A glutamate near the end of a helix marks the site on dodecin, a small flavin-binding protein from Halobacteria, where the antibody Fv studied here is modelled to dock. Every structure and every effect on binding below is a computational judgement, drawn from a predicted complex rather than from measurement.

The target sequence is: MGETIKVIELVGTSTDSWEDAAQNALNDADELLENLSGIEIESQTADIEDGQIERYKTTVHVAFALQDR

The starting design is: VH: EVQLLESGGGLVQPGGSLRLSCAASGFTFSSYAMSWVRQAPGKGLEWVSAINKGGDKTYYADSVKGRFTISRDNSKNTLYLQMNSLRAEDTAVYYCVKGDPSVILLLSDDENSWGRGTTVTVSS VL: QSVLTQPPSVSEAPGQRVTIACSGSSSNINTELLSWYQQLPGKAPTLLIYYDDERASGVSDRFSGSKSGTSASLAISGLQSEDEADYYCAAVDIPGKKVVFGGGTKVTVL

The two are predicted to dock like this:
């Protein structure tokens, strides 16, 4: 009948950028989930060491369509 | 109705090999990811391995990586687990488990999606 | 690290409600990919709940799942002697590419 959309939350990390962190999370989801349809950025944080960003962290919500049934 | 029938268990010495089979019926086997889950005597459930519907993506628990190989033959509706270099800690009942059609590692989305299990005993 | 943590046992009188907690040490619990399984003595496990709170076909509405943050719970209302079993939560660890089971909870009906 209709298509059910589920949303899951993932945290991606990167030493390069928040955008790369988001892409890393998306790549993990894409490997395991069928029918990815979109992402939403929920937060961007970073680990700081000696005044420098050591690690970027991006929290995403990833949407995918369930197979009907 | 979904039916999963495991076979191939038995008694084997450490370092030996066994091949488990799981015959599937009552659903379109090639549309679902599949998993093996094991349970040591008196212990909880431990996921062992999974394979996607096409058979080209495989996943393993750290405890079995490099020793076990999951495979499937969609023309025969059969899932396999080749177990090499067996250790005493591999002693368990091994269950064949139907996966979710949308998420490779998510186990089972309906009733009767676990087999009855086959027992593997690794002992000197 | 892992892990999904469950109490080793819970018990309650017939007709009462029992809840079983399932807690992740990391972000494993904060997804809609958590399931609950019942294992009756000597039997294979059977699915009760998937996608956090959806009951599997044929499962009584006495069973319900919920989550809050990194914690999930299975509730059994109207507890019956037939509910004596081990109960396991499981979640998909997407970055780790693995399935994680909790240690299991034995439910005893007093």
């Amino acid at each position: 009948m209709g298509e059910t959309i589920k949303v899951i939350e993932l945290v991606g990390t990167s030493t390069d950028s928040w955008e790369d962190a988001a892409q890393n999370a998306l790549n993990d989801a894409d490997e395991l989930l069928e029918n990815l349809s979109g992402i939403e950025i929920e937060s961007q944080t970073a680990d700081i060491e000696d005044g420098q960003i050591e690690r970027y962290k991006t929290t995403v919500h990833v949407a995918f369509a369930l197979q009907d049934r | 109705e979904v039916q999963l029938l495991e076979s191939g268990g038995g008694l084997v010495q450490p370092g030996g090999s066994l091949r488990l089979s799981c015959a599937a019926s009552g659903f379109t086997f090639s549309s679902y990811a599949m998993s093996w889950v094991r349970q040591a005597p008196g212990k909880g459930l431990e996921w062992v391995s999974a394979i996607n519907k096409g058979g080209d993506k495989t996943y393993y628990a750290d405890s079995v990586k490099g020793r076990f190989t999951i495979s499937r033959d969609n023309s025969k509706n059969t899932l396999y687990l080749q177990m090499n270099s067996l250790r005493a800690e591999d002693t368990a009942v091994y269950y064949c488990v139907k996966g979710d059609p949308s998420v490779i590692l998510l186990l089972s989305d309906d009733e009767n999606s676990w087999g009855r299990g086959t027992t593997v005993t690794v002992s000197s | 690290q892992s892990v999904l943590t469950q109490p080793p046992s819970v018990s309650e009188a017939p007709g009462q409600r029992v809840t079983i907690a399932c807690s992740g040490s990391s972000s494993n619990i904060n997804t809609e990919l958590l399931s609950w399984y019942q294992q009756l003595p000597g039997k294979a496990p059977t699915l009760l709940i998937y996608y956090d709170d959806e009951r599997a076909s044929g499962v009584s509405d006495r069973f319900s799942g919920s989550k809050s943050g990194t914690s999930a719970s299975l509730a059994i209302s109207g507890l019956q002697s037939e509910d004596e079993a081990d109960y396991y939560c499981a979640a998909v660890d997407i970055p780790g590419k693995k399935v994680v089971f909790g240690g299991g909870t034995k439910v005893t009906v007093l």

Numbering is sequential along each chain. Antibody residues carry the prefix VH or VL, and unprefixed residues belong to the target. At the outset, the glutamate, Glu31, is met by VH Lys57, VH Tyr59 and VL Lys97. CDR-H3 lies along Leu32, Leu33 and Glu34, while VL covers strand residues Lys6, Ile8 and Leu10. Each variant is compared with the best design so far, called the reference.

Binding after the substitution of VH Asn52 to Lys, in CDR-H2, is predicted to be stronger. The asparagine has no steady target contact, whereas the lysine packs against Glu31 and hydrogen-bonds to its backbone, and VH Lys57 gains a salt bridge to the same residue. A long, positive side chain probably suits this acidic helix end. The variant becomes the reference.

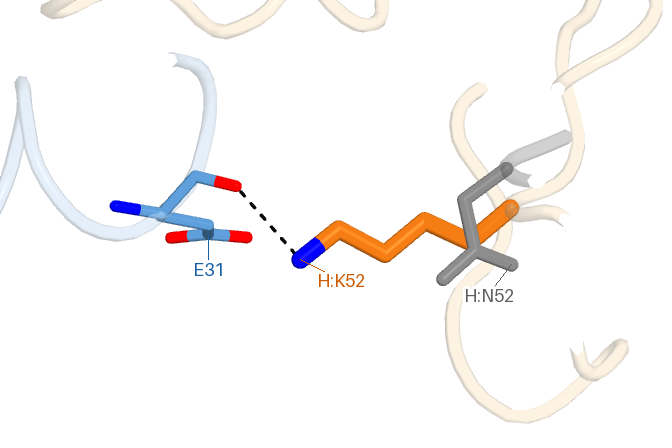
VH Asn52 to Lys beside Glu31, with the old side chain in gray, the new one in orange and the target in blue. Each close-up shows one of several predicted models, with close polar atoms joined by dashes; the text counts only contacts that most of the models share.

The VL Leu33 to Ser variant, set against the reference, is a weaker binder in the model. This CDR-L1 leucine rests on Ile8, while serine keeps no steady contact. New contacts elsewhere, including VL Ile94 on Ile8, apparently do not compensate for the missing nonpolar side chain. Leucine stays.

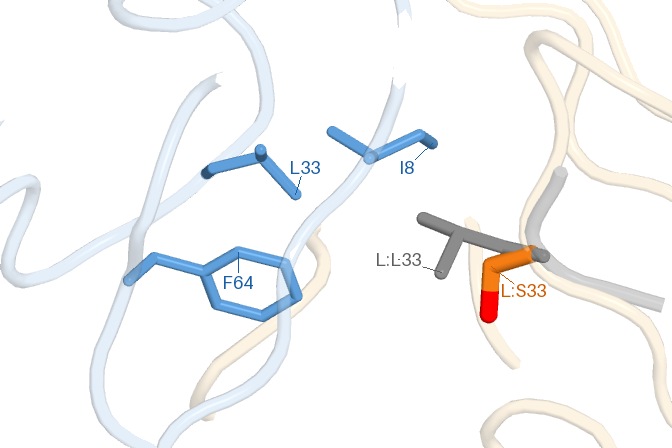
VL Leu33 to Ser, with the target's Ile8, Leu33 and Phe64.

Modelling suggests that, upon changing VH Asp110 to Glu, the Fv retains its affinity. This CDR-H3 aspartate only grazes Arg69, and the longer glutamate finds no steady partner. VH Pro101 also leaves Arg69, at no evident cost. The substitution is not kept.

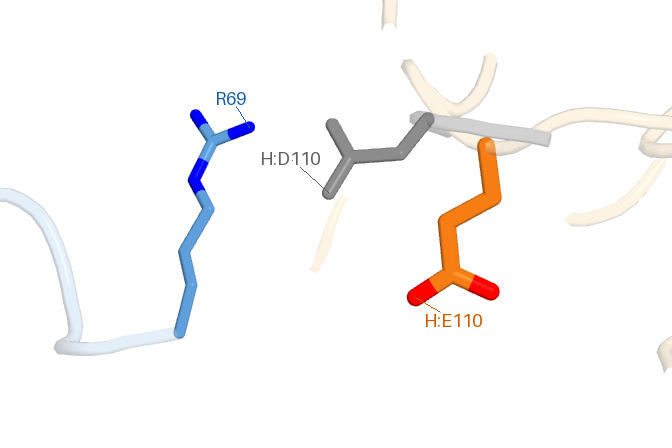
VH Asp110 to Glu, near Arg69.

VL Tyr51 to Leu, in CDR-L2, leaves predicted binding essentially unchanged. Leucine lies against Lys6 and Leu66 as tyrosine does, which suggests that nonpolar surface matters here more than the ring or hydroxyl. Contacts elsewhere shift both ways, and the reference keeps tyrosine.

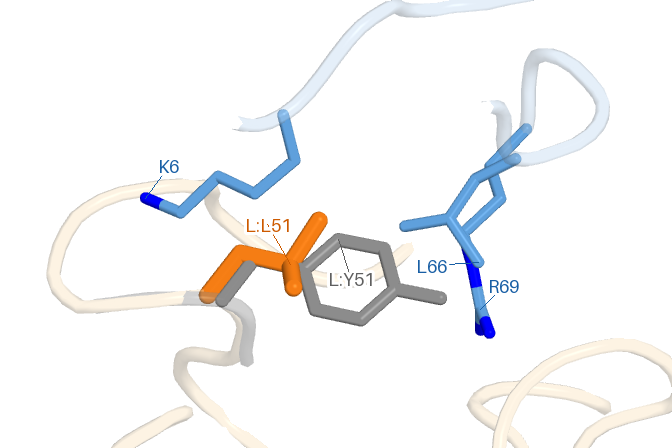
VL Tyr51 to Leu, with Lys6, Leu66 and Arg69.

With VH Tyr59 changed to His, computed binding is much weaker. Histidine preserves the packing of this CDR-H2 position on Glu31 and Leu32, but not the hydrogen bond to Glu31. VH Lys52 also loses its hydrogen bond to that residue, and VH Lys57 its salt bridge. The shorter side chain probably cannot reach the carboxylate, unsettling the whole polar cluster. Tyrosine is retained.

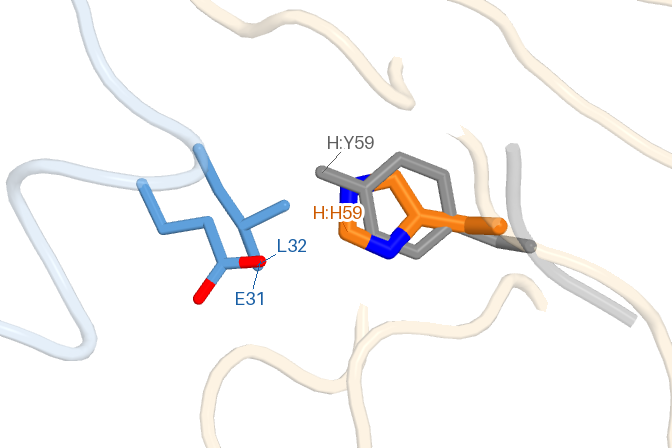
VH Tyr59 to His, beside Glu31 and Leu32.

The VL Leu33 to Glu variant is predicted to bind more weakly than the reference. Packing on Ile8 gives way to glancing contact with Lys6, Ile8 and Phe64, and VL Tyr51 slips off Lys6. A carboxylate seems poorly suited to this largely hydrophobic patch, even with a lysine nearby, and it is not adopted.

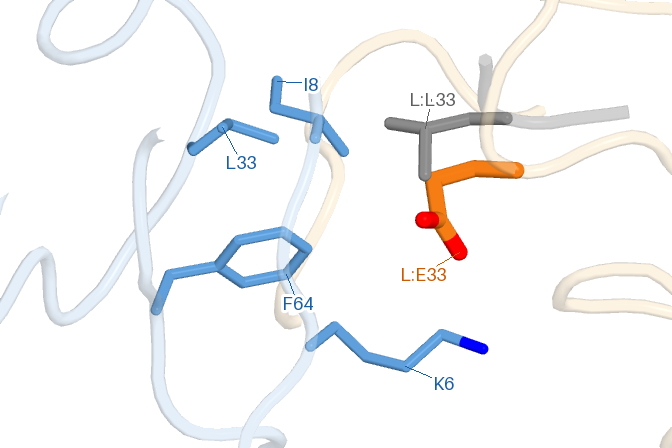
VL Leu33 to Glu, with the target's Lys6, Ile8, Leu33 and Phe64.

On changing VL Tyr51 to Trp, the Fv loses affinity in the model. Tryptophan keeps the contacts with Lys6 and Leu66 and adds Arg69, while VL Leu33 gains Phe64, so the contacts do not explain the decline. Since the smaller leucine is tolerated, the indole may simply be too bulky. The reference stands.

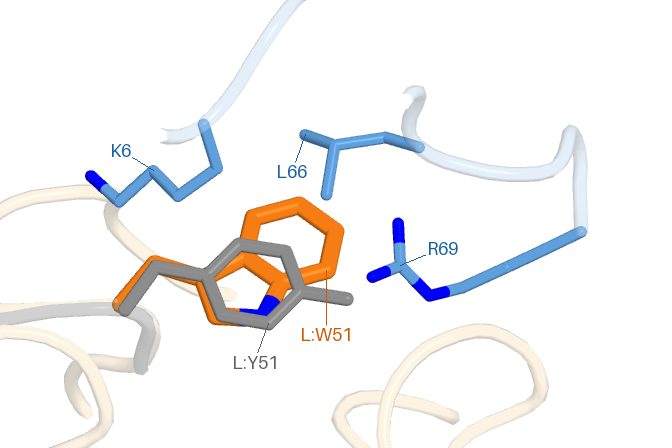
VL Tyr51 to Trp, with Lys6, Leu66 and Arg69.

VL Leu33 to Trp greatly weakens predicted binding. Leucine sits on Ile8, but with tryptophan the model cannot place the Fv on the target with confidence, so no new contacts can be described. Taken with the serine and glutamate variants, this suggests a space that needs a hydrophobic side chain of moderate size. Leucine remains.

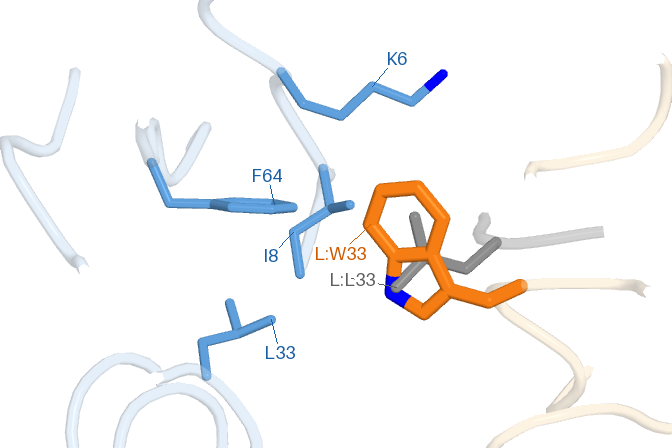
VL Leu33 to Trp, with the target's Lys6, Ile8, Leu33 and Phe64.

After VH Leu107 to Pro, in CDR-H3, binding is computed to be stronger. Neither residue touches the target steadily, so the effect is presumably indirect, perhaps a stiffening of the loop. VL Leu33 now reaches Phe64, and Lys6 gains a backbone hydrogen bond with VL Tyr51 and a salt bridge with VL Asp52, although VH Lys57 loses its bridge to Glu31. This variant becomes the reference.

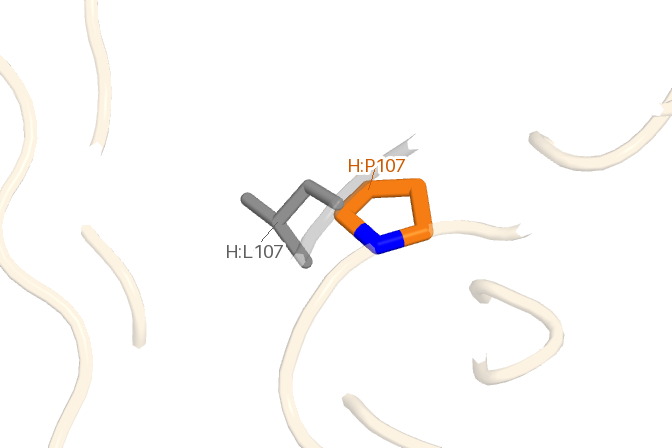
VH Leu107 to Pro, with no target residue close enough to be drawn.

The VL Pro95 to Arg variant is a weaker predicted binder than the new reference. The CDR-L3 proline only brushes Asp28, while arginine hydrogen-bonds to the backbone of Val11. However, VL Glu32 leaves Ile8, and the salt bridge to Lys6 passes from VL Asp52 to VL Glu54. Proline may contribute more by shaping the loop than arginine does by bonding, and it is retained.

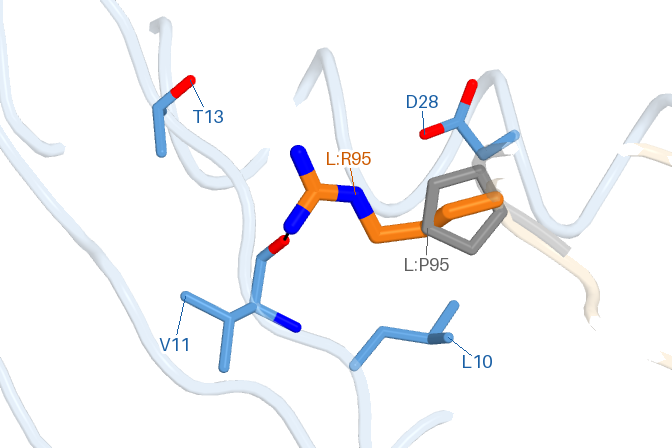
VL Pro95 to Arg, with Leu10, Val11, Thr13 and Asp28.

The model indicates that, with VL Tyr50 changed to Gly, the Fv keeps about the same affinity. This framework tyrosine has only marginal contact with Arg69, and glycine has no steady contact. VH Asp109 gains a salt bridge to Arg69, and Lys6 again trades VL Asp52 for VL Glu54. The ring appears dispensable for binding, but the substitution is not carried forward.

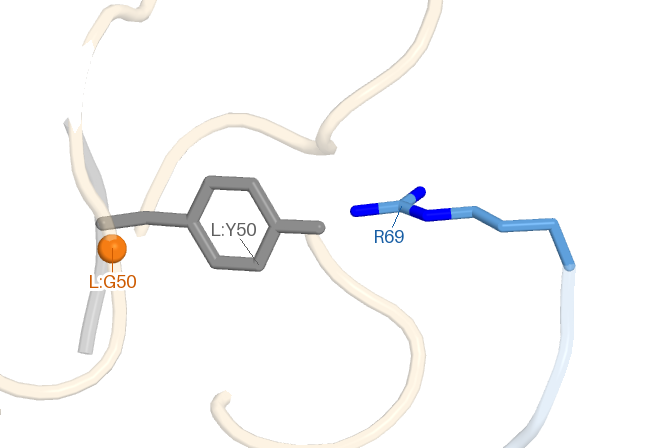
VL Tyr50 to Gly, near Arg69.

VH Ser102 to Pro, in CDR-H3, sharply weakens modelled binding. Serine pairs backbone to backbone with Glu34, packs on Leu66 and hydrogen-bonds to the backbone of Gln67. Proline preserves the pairing and spreads its packing to Glu34 and Phe64, but loses the bond to Gln67. Its lack of a hydrogen-bond donor, and perhaps its constrained backbone, probably accounts for the drop. Serine stays.

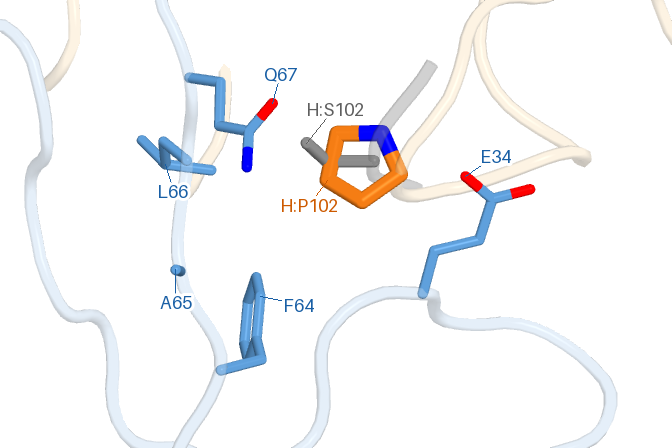
VH Ser102 to Pro, with Glu34, Phe64, Ala65, Leu66 and Gln67.

Predicted binding after VH Ser102 to His is about the same. Histidine maintains the hydrogen bonds to both Glu34 and Gln67, and packs on Phe64 as well as Leu66. VH Pro101 comes off Gln67 and the contacts around Lys6 rearrange, with no net effect. The position evidently has room for a larger polar residue, though the reference is unchanged.

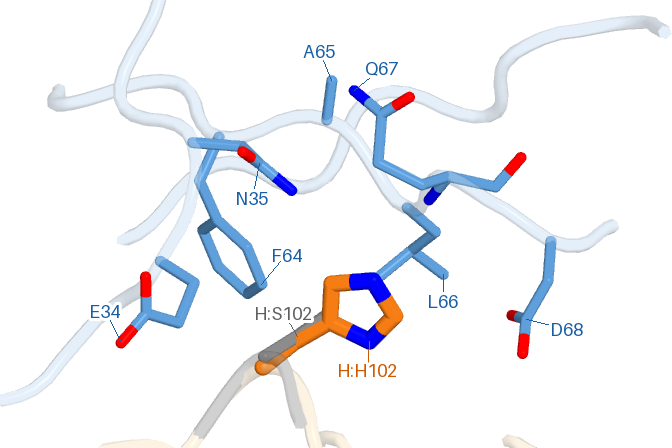
VH Ser102 to His, with surrounding residues including Glu34, Phe64, Leu66 and Gln67.

The VH Ser102 to Asn variant is, by prediction, equivalent to the reference. Asparagine reproduces the serine's contacts with Glu34, Leu66 and Gln67, and only the packing of VH Pro101 on Gln67 is lost. Both tolerated replacements thus keep the hydrogen bond to Gln67, supporting the inference that it matters more than size. Serine is kept.

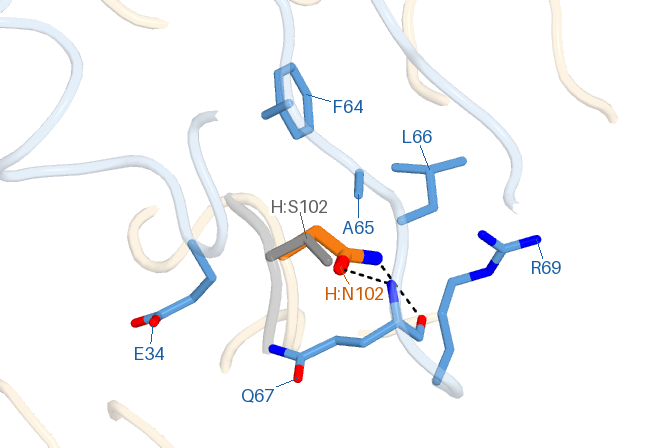
VH Ser102 to Asn, with surrounding residues including Glu34, Leu66 and Gln67.

Modelling suggests that, upon changing VL Ile94 to Phe, the Fv gains affinity. In the reference, this CDR-L3 isoleucine packs on Leu10 and Asp28. Phenylalanine keeps both and extends to the target's Ile8, Ala29, Leu32 and Leu33, apparently filling a hydrophobic groove between helix and strand. VH Ser102 also gains Phe64, while VL Asp52 loses its salt bridge to Lys6. The variant becomes the reference.

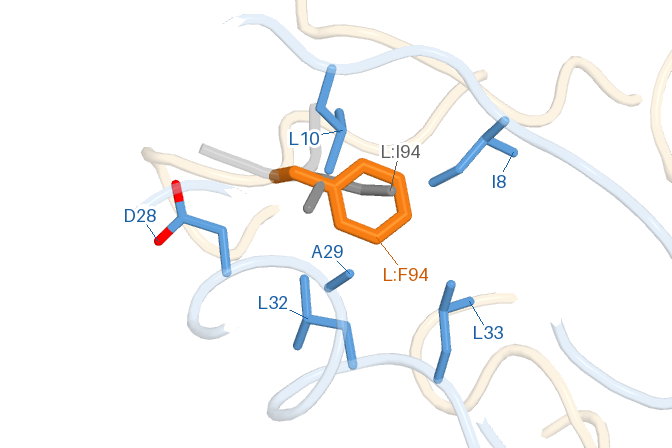
VL Ile94 to Phe, among the target's Ile8, Leu10, Asp28, Ala29, Leu32 and Leu33.

VH Ser108 to Trp, in CDR-H3, greatly weakens computed binding. Serine has no steady contact, whereas tryptophan packs on Arg69, as VH Pro101 now does. Meanwhile VL Ile29 comes away from Val11, and VL Asn30 moves its hydrogen bond from the backbone of Val11 to that of Glu9. The large ring may shift the Fv, gaining contact near the target's C-terminus at the expense of CDR-L1. It is not adopted.

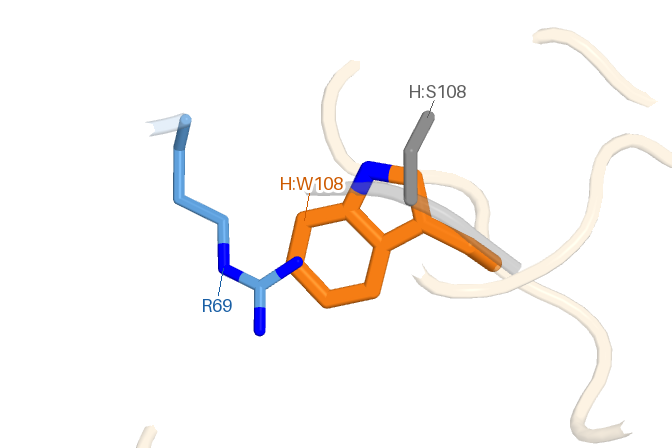
VH Ser108 to Trp, beside Arg69.

The best design overall combines VH Asn52 to Lys, VH Leu107 to Pro and VL Ile94 to Phe. It is predicted to bind far better than the starting design, through a confidently modelled interface.

Its sequence is: VH: EVQLLESGGGLVQPGGSLRLSCAASGFTFSSYAMSWVRQAPGKGLEWVSAIKKGGDKTYYADSVKGRFTISRDNSKNTLYLQMNSLRAEDTAVYYCVKGDPSVILLPSDDENSWGRGTTVTVSS VL: QSVLTQPPSVSEAPGQRVTIACSGSSSNINTELLSWYQQLPGKAPTLLIYYDDERASGVSDRFSGSKSGTSASLAISGLQSEDEADYYCAAVDFPGKKVVFGGGTKVTVL

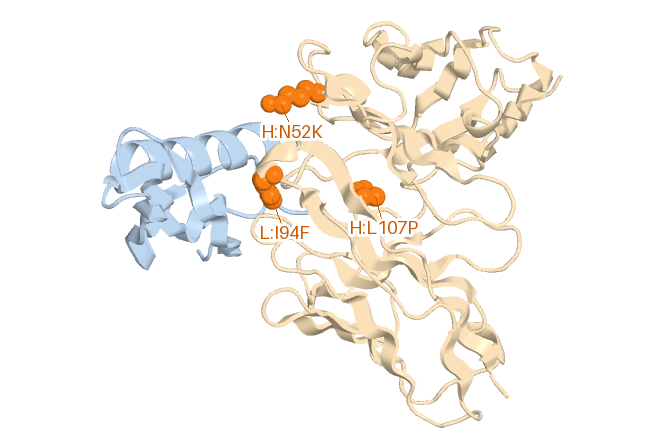
The final complex, with the target in pale blue, the Fv in pale orange and the substituted side chains as orange spheres.

On this target, the predictions favor a hydrophobic core flanked by specific polar contacts. Glu31 is best met by tyrosine at VH 59 and lysine at VH 52, with VL Lys97 bridging to both Glu31 and Asp28. The groove between helix and strand prefers phenylalanine to isoleucine at VL 94, and the Ile8 patch prefers leucine at VL 33 to small, charged or very large alternatives. CDR-H3 pairs its backbone with Leu32 and Glu34, and is favored by proline at VH 107 and by a side chain at VH 102 able to hydrogen-bond to Gln67, whether serine, asparagine or histidine. VL 51 accepts tyrosine or leucine against Lys6 and Leu66.

The same predictions argue against histidine at VH 59, proline at VH 102, arginine in place of VL Pro95, and tryptophan at VL 33, VL 51 or VH 108. Added contact with Arg69 brings no computed benefit in any variant, so the predicted gains lie instead around Glu31, in the hydrophobic groove and, probably, in the shape of CDR-H3.